Side chain by side chain: a minibinder for a phosphoribosyl transferase

The target is a phosphoribosyl transferase with this sequence: MIKGLNWLSTLMELKVNSEKAAGVCVACLHPNAINGLCDACQHDLPVNHWSCKACALPLPWAANNHLCGQCLTDPPPFSRAVIPWRYQFPVDSIIGRYKYNRQRKFARPLIAGLGQQLETQLAAGHLPRPDLLIPAPMHPQRRRSRGFNQAQEIAEELGSRLGVPVASGLVRRTRKARSQRELNRDERLKNLQGLFQLQGKVPMKVAIVDDVVTTGATARTLAGLLAQHGARDIQIWALARTPG

The binder, 74 residues long, starts as: SISKEMIRIFLKLFRDIYKNIGSSNIMKKILKKVIKDAEDLPDDKKFFEEVLEVHEENYGDMDEVFEFIESKIQ

Predicted structure:
Amino acid sequence: MIKGLNWLSTLMELKVNSEKAAGVCVACLHPNAINGLCDACQHDLPVNHWSCKACALPLPWAANNHLCGQCLTDPPPFSRAVIPWRYQFPVDSIIGRYKYNRQRKFARPLIAGLGQQLETQLAAGHLPRPDLLIPAPMHPQRRRSRGFNQAQEIAEELGSRLGVPVASGLVRRTRKARSQRELNRDERLKNLQGLFQLQGKVPMKVAIVDDVVTTGATARTLAGLLAQHGARDIQIWALARTPG
Amino acid sequence: SISKEMIRIFLKLFRDIYKNIGSSNIMKKILKKVIKDAEDLPDDKKFFEEVLEVHEENYGDMDEVFEFIESKIQ
Repeated sequence: MIKGLNWLSTLMELKVNSEKAAGVCVACLHPNAINGLCDACQHDLPVNHWSCKACALPLPWAANNHLCGQCLTDPPPFSRAVIPWRYQFPVDSIIGRYKYNRQRKFARPLIAGLGQQLETQLAAGHLPRPDLLIPAPMHPQRRRSRGFNQAQEIAEELGSRLGVPVASGLVRRTRKARSQRELNRDERLKNLQGLFQLQGKVPMKVAIVDDVVTTGATARTLAGLLAQHGARDIQIWALARTPG
Repeated sequence: SISKEMIRIFLKLFRDIYKNIGSSNIMKKILKKVIKDAEDLPDDKKFFEEVLEVHEENYGDMDEVFEFIESKIQ
């Protein structure tokens, strides 16, 4: 027996087992899941209760009006982020299936939850109403391989729900110049500065829409560009935020 | 070093699993299992450790993980 086959045998077994996961809840394995979750597990999704008031970075404790270390040290060019869920199991599974199955139904409960939170905060006067939703642009190579931009689809659903127009082609992501693993921190910042190009006028109040906010670097870079071109109130709306 | 052919096989299986499961955290656990199963293959193990490092450095962004793996086939 060739010893190099152990990891290959493991992956082949996991592939076969993963094919059996369709139709069951990813969290509890109960059959008859809709969009990857049964009703009970959908009720128990990891809500982003305690988070940075600027970038929504999850916090491990109850902290009202608290800023994370990054936002304290280097205030972002956006005023706030609304991100209802933490990017962890099972939310990461739901978002991953949405991206790879091209079926909006996998993200529908998450998008509805974001829409509800936005409606509540807008009605209460806690958020300014944006004039335009700006979906985060996708790298052209990734757009070609995936066949759609999930941020665009999320923005269109929110825009329809909230009565806010959605930008089409306002921001273009330029080609990826170099792998970020090759770059130190300063080089990464300069590499990001050239990543986006505006194709038109920017209103004073905008919301950038994305599926997941990880480090917040994309959000900061795009928001900085929008601020340089006239935006005065920039919000970030996304489904999920990674823990720091 | 691990051959490009073996990387292509890994990429196909790893991507197929992710398409079915969709969970970045489960893919991280799978990488840890694969690293353990590659204990007697230092070049393979080193490659999988790099994949895990990319996953951790990018906070579980699987697009970055797949782009890294694809870069090793070029």

The site includes a largely hydrophobic helical face near the target's N-terminus (Trp7, Leu11, Leu14), a stretch from Phe89 to Tyr100, and a basic region around Arg142, Arg146, Lys176 and Arg181. All structures and binding outcomes here are computed by a model, and none is measured. Each design is made from the running best and compared with it.

What happens when Tyr18, in the binder's first helix, changes to Phe? By the model, the design is more likely to bind. Either ring rests against the target's Tyr100, and the binder's Glu57 now meets the target's Arg181. The lost hydroxyl has no evident partner on the target, so removing it may spare the cost of burying a polar group. Phe18 is carried forward.

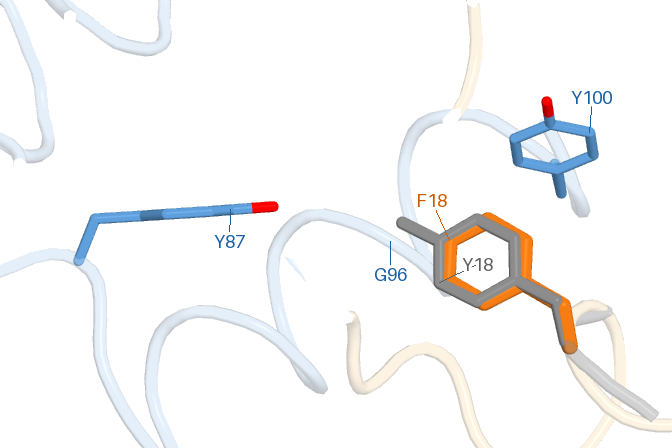
Tyr18 to Phe beside the target's Tyr87, Gly96 and Tyr100, with the old side chain gray, the new one orange and target residues blue. These views use one predicted model apiece and draw its polar contacts as dashes; a bond that most other predictions lack is treated as absent in the text.

What about Glu53 to Asp together with Glu57 to Ala, in the binder's third helix? The predicted chance of binding stays about level. The shorter Asp53 gives up the salt bridge to the target's Arg181, while Ala57 still touches that arginine. The bridge seems to contribute little, and neither substitution is kept.

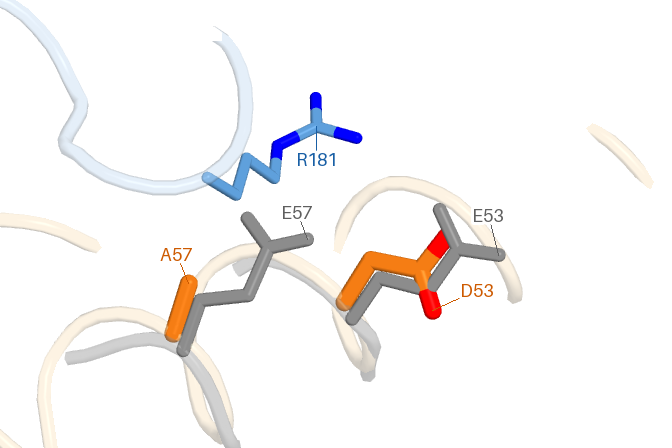
Glu53 to Asp and Glu57 to Ala near the target's Arg181.

How does Phe66 to Leu fare in the binder's fourth helix? The model sees no real difference. Phe66 lies against the target's Tyr100, whereas leucine only grazes it, so an aromatic ring appears optional here. The running best keeps Phe66.

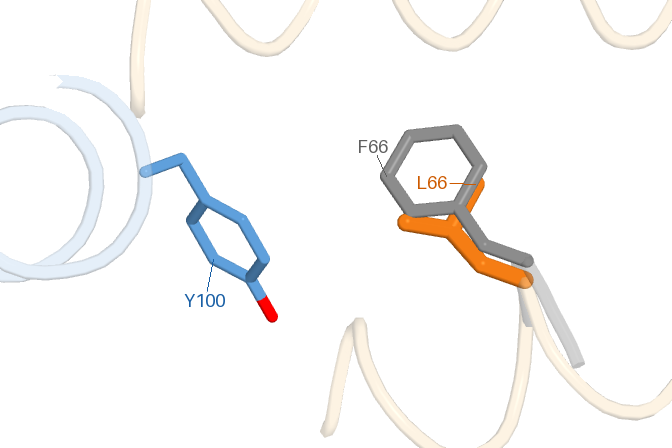
Phe66 to Leu next to the target's Tyr100.

And the binder's Glu53 to Gln, on its own? This design is about as likely to bind, by the model. Glutamine has glutamate's length without its charge, and the salt bridge to the target's Arg181 disappears. The binder's Glu67 also loses its bridge to the target's Lys176, while the binder's Met6 picks up the target's Ile2. Again the charge at 53 looks dispensable, though Glu53 stays.

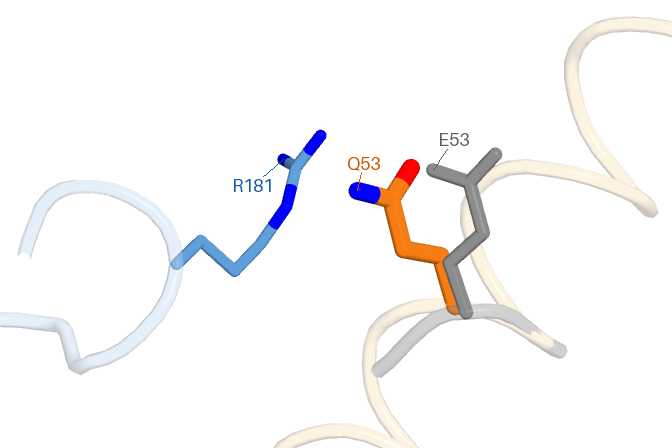
Glu53 to Gln near the target's Arg181.

What does Asp63 to Arg do in the binder's fourth helix? It makes the design less likely to bind, by the model. Asp63 forms salt bridges with the target's Lys99, Arg142 and Arg146 and a hydrogen bond with its Tyr100, while arginine finds no lasting partner. The binder settles in a different position, and its Ile17, Phe18 and Asn20 each lose a contact. Placing a positive charge among positive charges is the probable cause, and Asp63 remains.

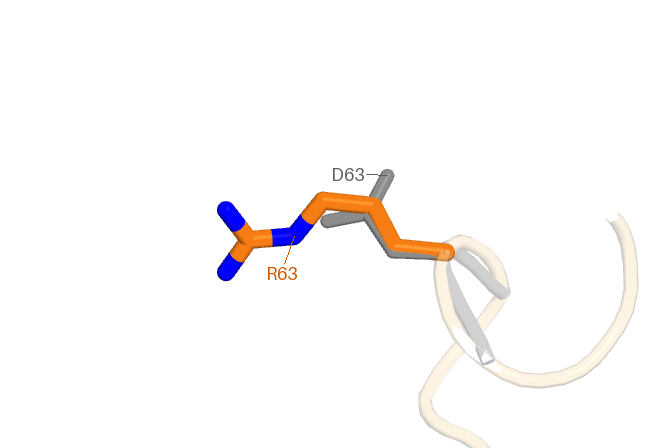
Asp63 to Arg, with the old binder overlaid on the new pose and no target residue near enough to draw.

What comes of Ile21 to Thr, at the end of the binder's first helix, with Ile26 to Asn in its second? The model rates the pair less likely to bind. Thr21 preserves the contact with the target's Ser18 and the backbone hydrogen bonds to its Ser93 and Arg97. Asn26, however, leaves the target's Phe89, as does the binder's Ser23, and the binder's Val34 parts from the target's Leu11. Lost hydrophobic cover on Phe89 is a plausible explanation, but the two substitutions are not tested separately. Both are dropped.

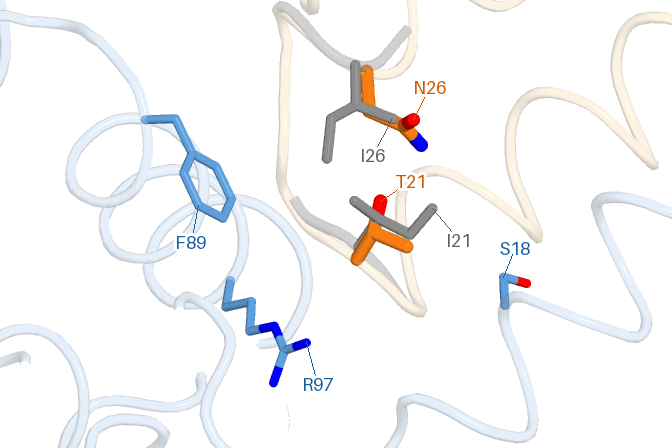
Ile21 to Thr and Ile26 to Asn with the target's Ser18, Phe89 and Arg97.

How about Asp37 to Gly in the binder's second helix, plus Leu41 to Phe in the following loop? The predicted outcome hardly moves. Asp37 touches the target's Asn6 and Trp7 and hydrogen-bonds to Thr10; glycine instead makes a backbone hydrogen bond with Trp7. Phe41 sits against the target's Gly4 and Leu5, which leucine only brushes. The binder's Ala38 gains the target's Trp7 as its Val34 loses the target's Leu11. Gains and losses may cancel, and the running best is unchanged.

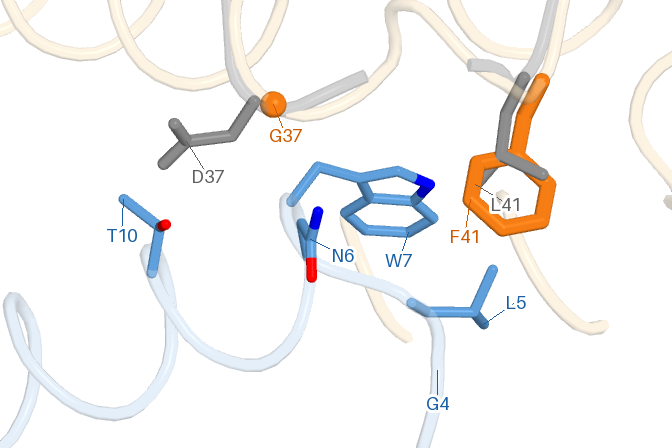
Asp37 to Gly and Leu41 to Phe along the target's Gly4, Leu5, Asn6, Trp7 and Thr10.

What follows from Asn25 to Ser, near the start of the binder's second helix? Binding becomes more likely, by the model. Both residues hydrogen-bond to the target's Asp92 through backbone and side chain, and the binder's Glu57 slips off the target's Arg181, so the contacts do not explain the gain. Perhaps the smaller serine makes the same bonds with less strain. Ser25 joins the running best.

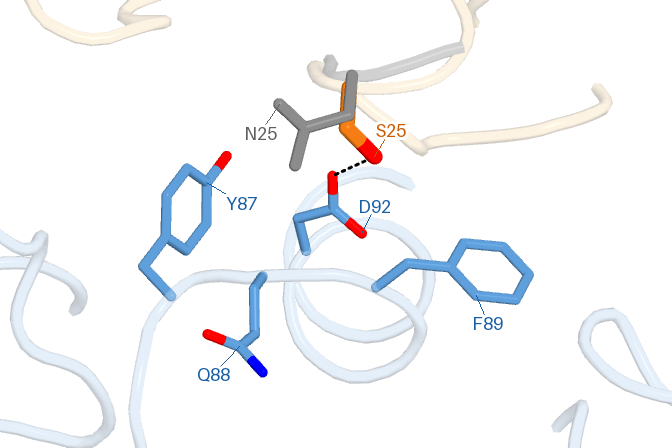
Asn25 to Ser among the target's Tyr87, Gln88, Phe89 and Asp92.

What if the binder's Phe18 changes to Ile while Gly22, in the loop after the first helix, changes to Asn? The design is less likely to bind, according to the model. Ile18 still meets the target's Tyr100, Asn22 adds hydrogen bonds to the target's Ser93 and contact with Gly96, and the binder's Lys19 reaches the target's Asn101. But the binder's Asn20 loses its hydrogen bond to the target's Ser18, and its Ile21 loses the backbone bonds to Ser93 and Arg97. The turn may need glycine's flexibility, or position 18 may need a ring. Neither substitution is retained.

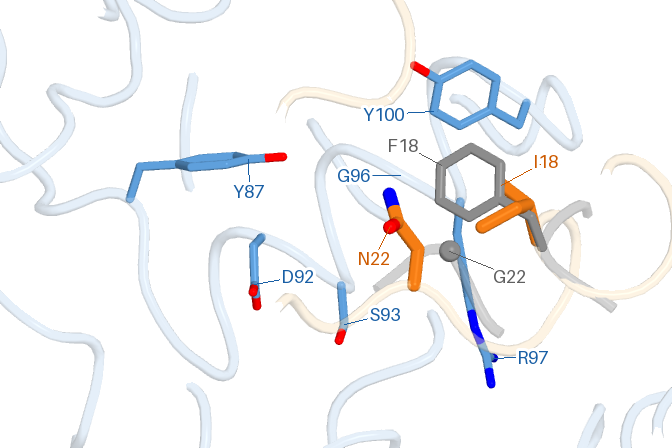
Phe18 to Ile and Gly22 to Asn facing the target's Tyr87, Asp92, Ser93, Gly96, Arg97 and Tyr100.

How does the binder take Ser24 to Pro, at the start of its second helix, with Glu64 to Trp in its fourth? The model finds this design more likely to bind. Pro24 trades a backbone hydrogen bond to the target's Asp92 for close contact with it, and proline often suits a helix's first turn. Trp64 exchanges a salt bridge with the target's Arg142 for a broad surface against Lys176 and Ala177. These changes apparently outweigh two other losses, the binder's Ser23 contact with the target's Phe89 and its Asp63 bridge to the target's Lys99. The credit cannot be divided, and both substitutions go forward.

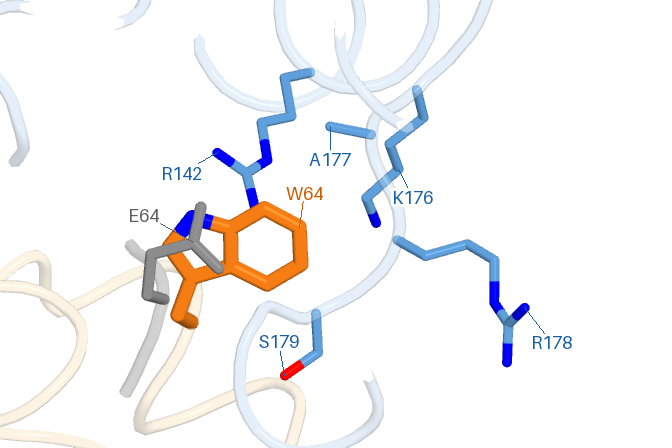
Glu64 to Trp beside the target's Arg142, Lys176, Ala177, Arg178 and Ser179.

What of Met6 to Asn in the binder's first helix, paired with Glu57 to Asp? By the model, the likelihood of binding is much the same. Met6 touches the target's Leu5 and Trp7, and asparagine keeps only Trp7. Asp57 sits closer against the target's Arg181 than glutamate does. Either both effects are small or they offset each other, and the pair is set aside.

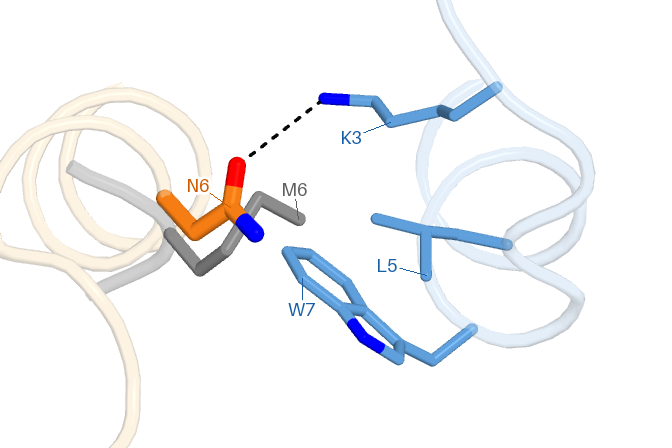
Met6 to Asn near the target's Lys3, Leu5 and Trp7.

What results from the binder's Ile21 to Val with Glu57 to Phe? The design is far less likely to bind, by the model. Val21 makes backbone hydrogen bonds to the target's Ser93 and Arg97 but no longer rests on Ser18. Phe57 finds no stable partner where glutamate at least skims the target's Arg181. New contacts from the binder's Ala38 and His55, to the target's Trp7 and Arg181 respectively, do not compensate. A gap at 21 or a stranded hydrophobic ring at 57 could be responsible, though the contact changes look modest for so large a drop. Both substitutions are discarded.

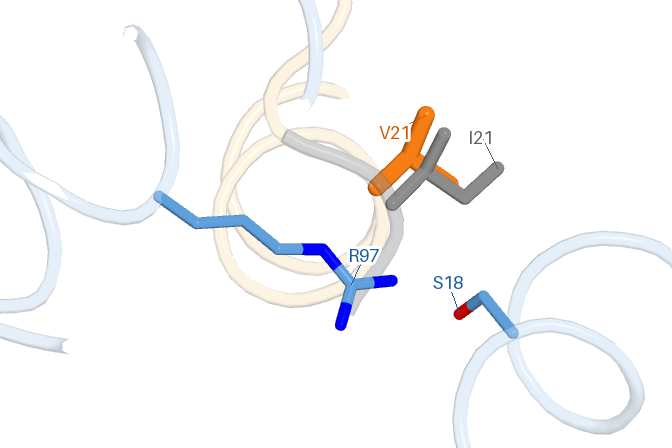
Ile21 to Val with the target's Ser18 and Arg97.

Where does Glu67 to Asp, in the binder's fourth helix, lead? The prediction is essentially unchanged. Both acids form salt bridges with the target's Arg142 and Lys176, whose long, flexible side chains can presumably adjust to a shorter partner. Glu67 stays.

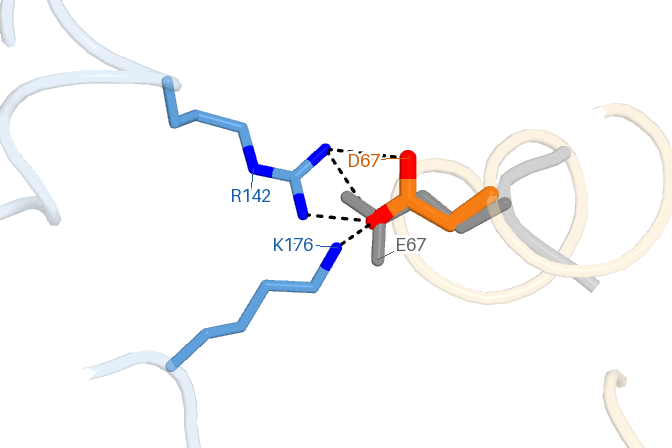
Glu67 to Asp with the target's Arg142 and Lys176.

What happens with the binder's Ile21 to Trp alongside Glu57 to Asp? This combination is more likely to bind, by the model. Tryptophan keeps the contact with the target's Ser18, extends to its Ala21 and Val26, and makes backbone hydrogen bonds to Ser93 and Arg97. Asp57 settles against the target's Arg181. The binder's Ser23 regains the target's Phe89, while its Asp63 loses a backbone bond to the target's Tyr100. Since Asp57 brought no gain when paired with Asn6, the large ring filling extra hydrophobic space is the likelier cause, although it is not tested alone. Both substitutions enter the running best.

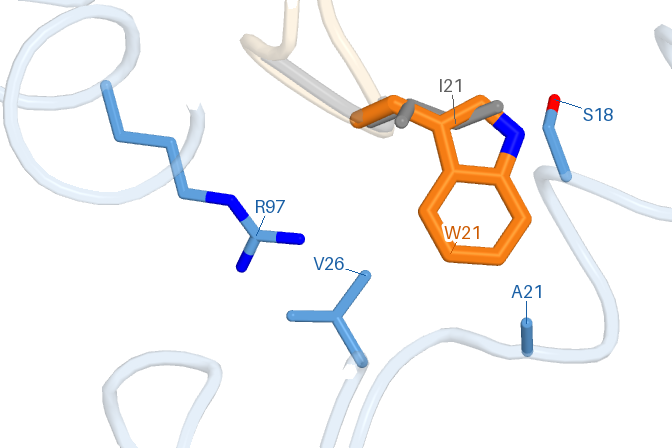
Ile21 to Trp against the target's Ser18, Ala21, Val26 and Arg97.

And Ile30 to Val, in the binder's second helix? The model makes this design far less likely to bind. Valine still touches the target's Leu14, but the binder's Trp21 loses the target's Val26. One missing methyl group may loosen the packing that holds the tryptophan in place, though the contacts only partly explain a fall of this size. Ile30 is retained.

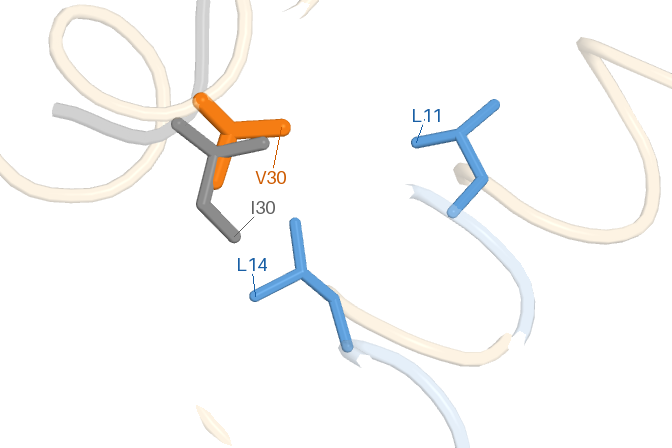
Ile30 to Val beside the target's Leu11 and Leu14.

The best design overall carries Tyr18 to Phe, Ile21 to Trp, Ser24 to Pro, Asn25 to Ser, Glu57 to Asp and Glu64 to Trp. By the model, it is far more likely to bind than the starting design, and its interface is predicted with confidence. Its sequence is: SISKEMIRIFLKLFRDIFKNWGSPSIMKKILKKVIKDAEDLPDDKKFFEEVLEVHEDNYGDMDWVFEFIESKIQ

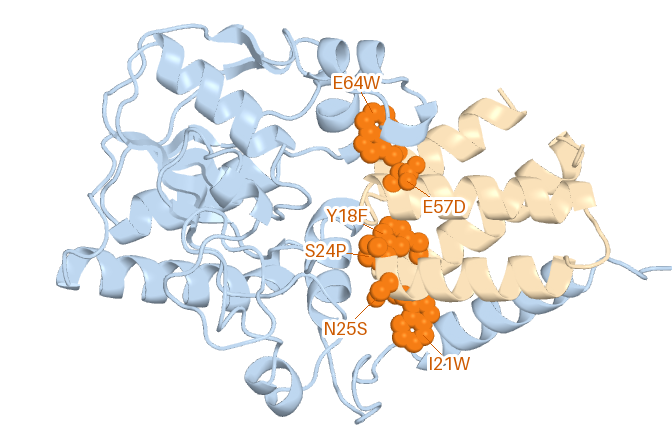
The whole final complex, with the target pale blue, the binder pale orange and side chains that differ from the start as orange spheres.

For this target, the predictions favor well-filled hydrophobic contacts. On the binder, that means Ile30 against the target's Leu14, Ile26 against Phe89 and Phe18 against Tyr100. Tryptophans at 21 and 64 each arrive in a favorable pair, reaching the target's Val26 and its Lys176 to Ser179 loop respectively. The binder's Phe10, Val34 and Phe48 also cover the target's Trp7 and Leu11, though they are never varied.

Among polar contacts, the predictions favor Ser25, with Pro24 beside it, at the target's Asp92, and Asp63 facing the target's Arg142 and Arg146. Either acid serves at binder position 67, while the charge at 53 and the ring at 66 seem optional. The clearest things to avoid are a positive charge at 63 and a smaller side chain at 30. On the less certain evidence of paired substitutions, the predictions also disfavor Thr21 with Asn26, Ile18 with Asn22, and especially Val21 with Phe57.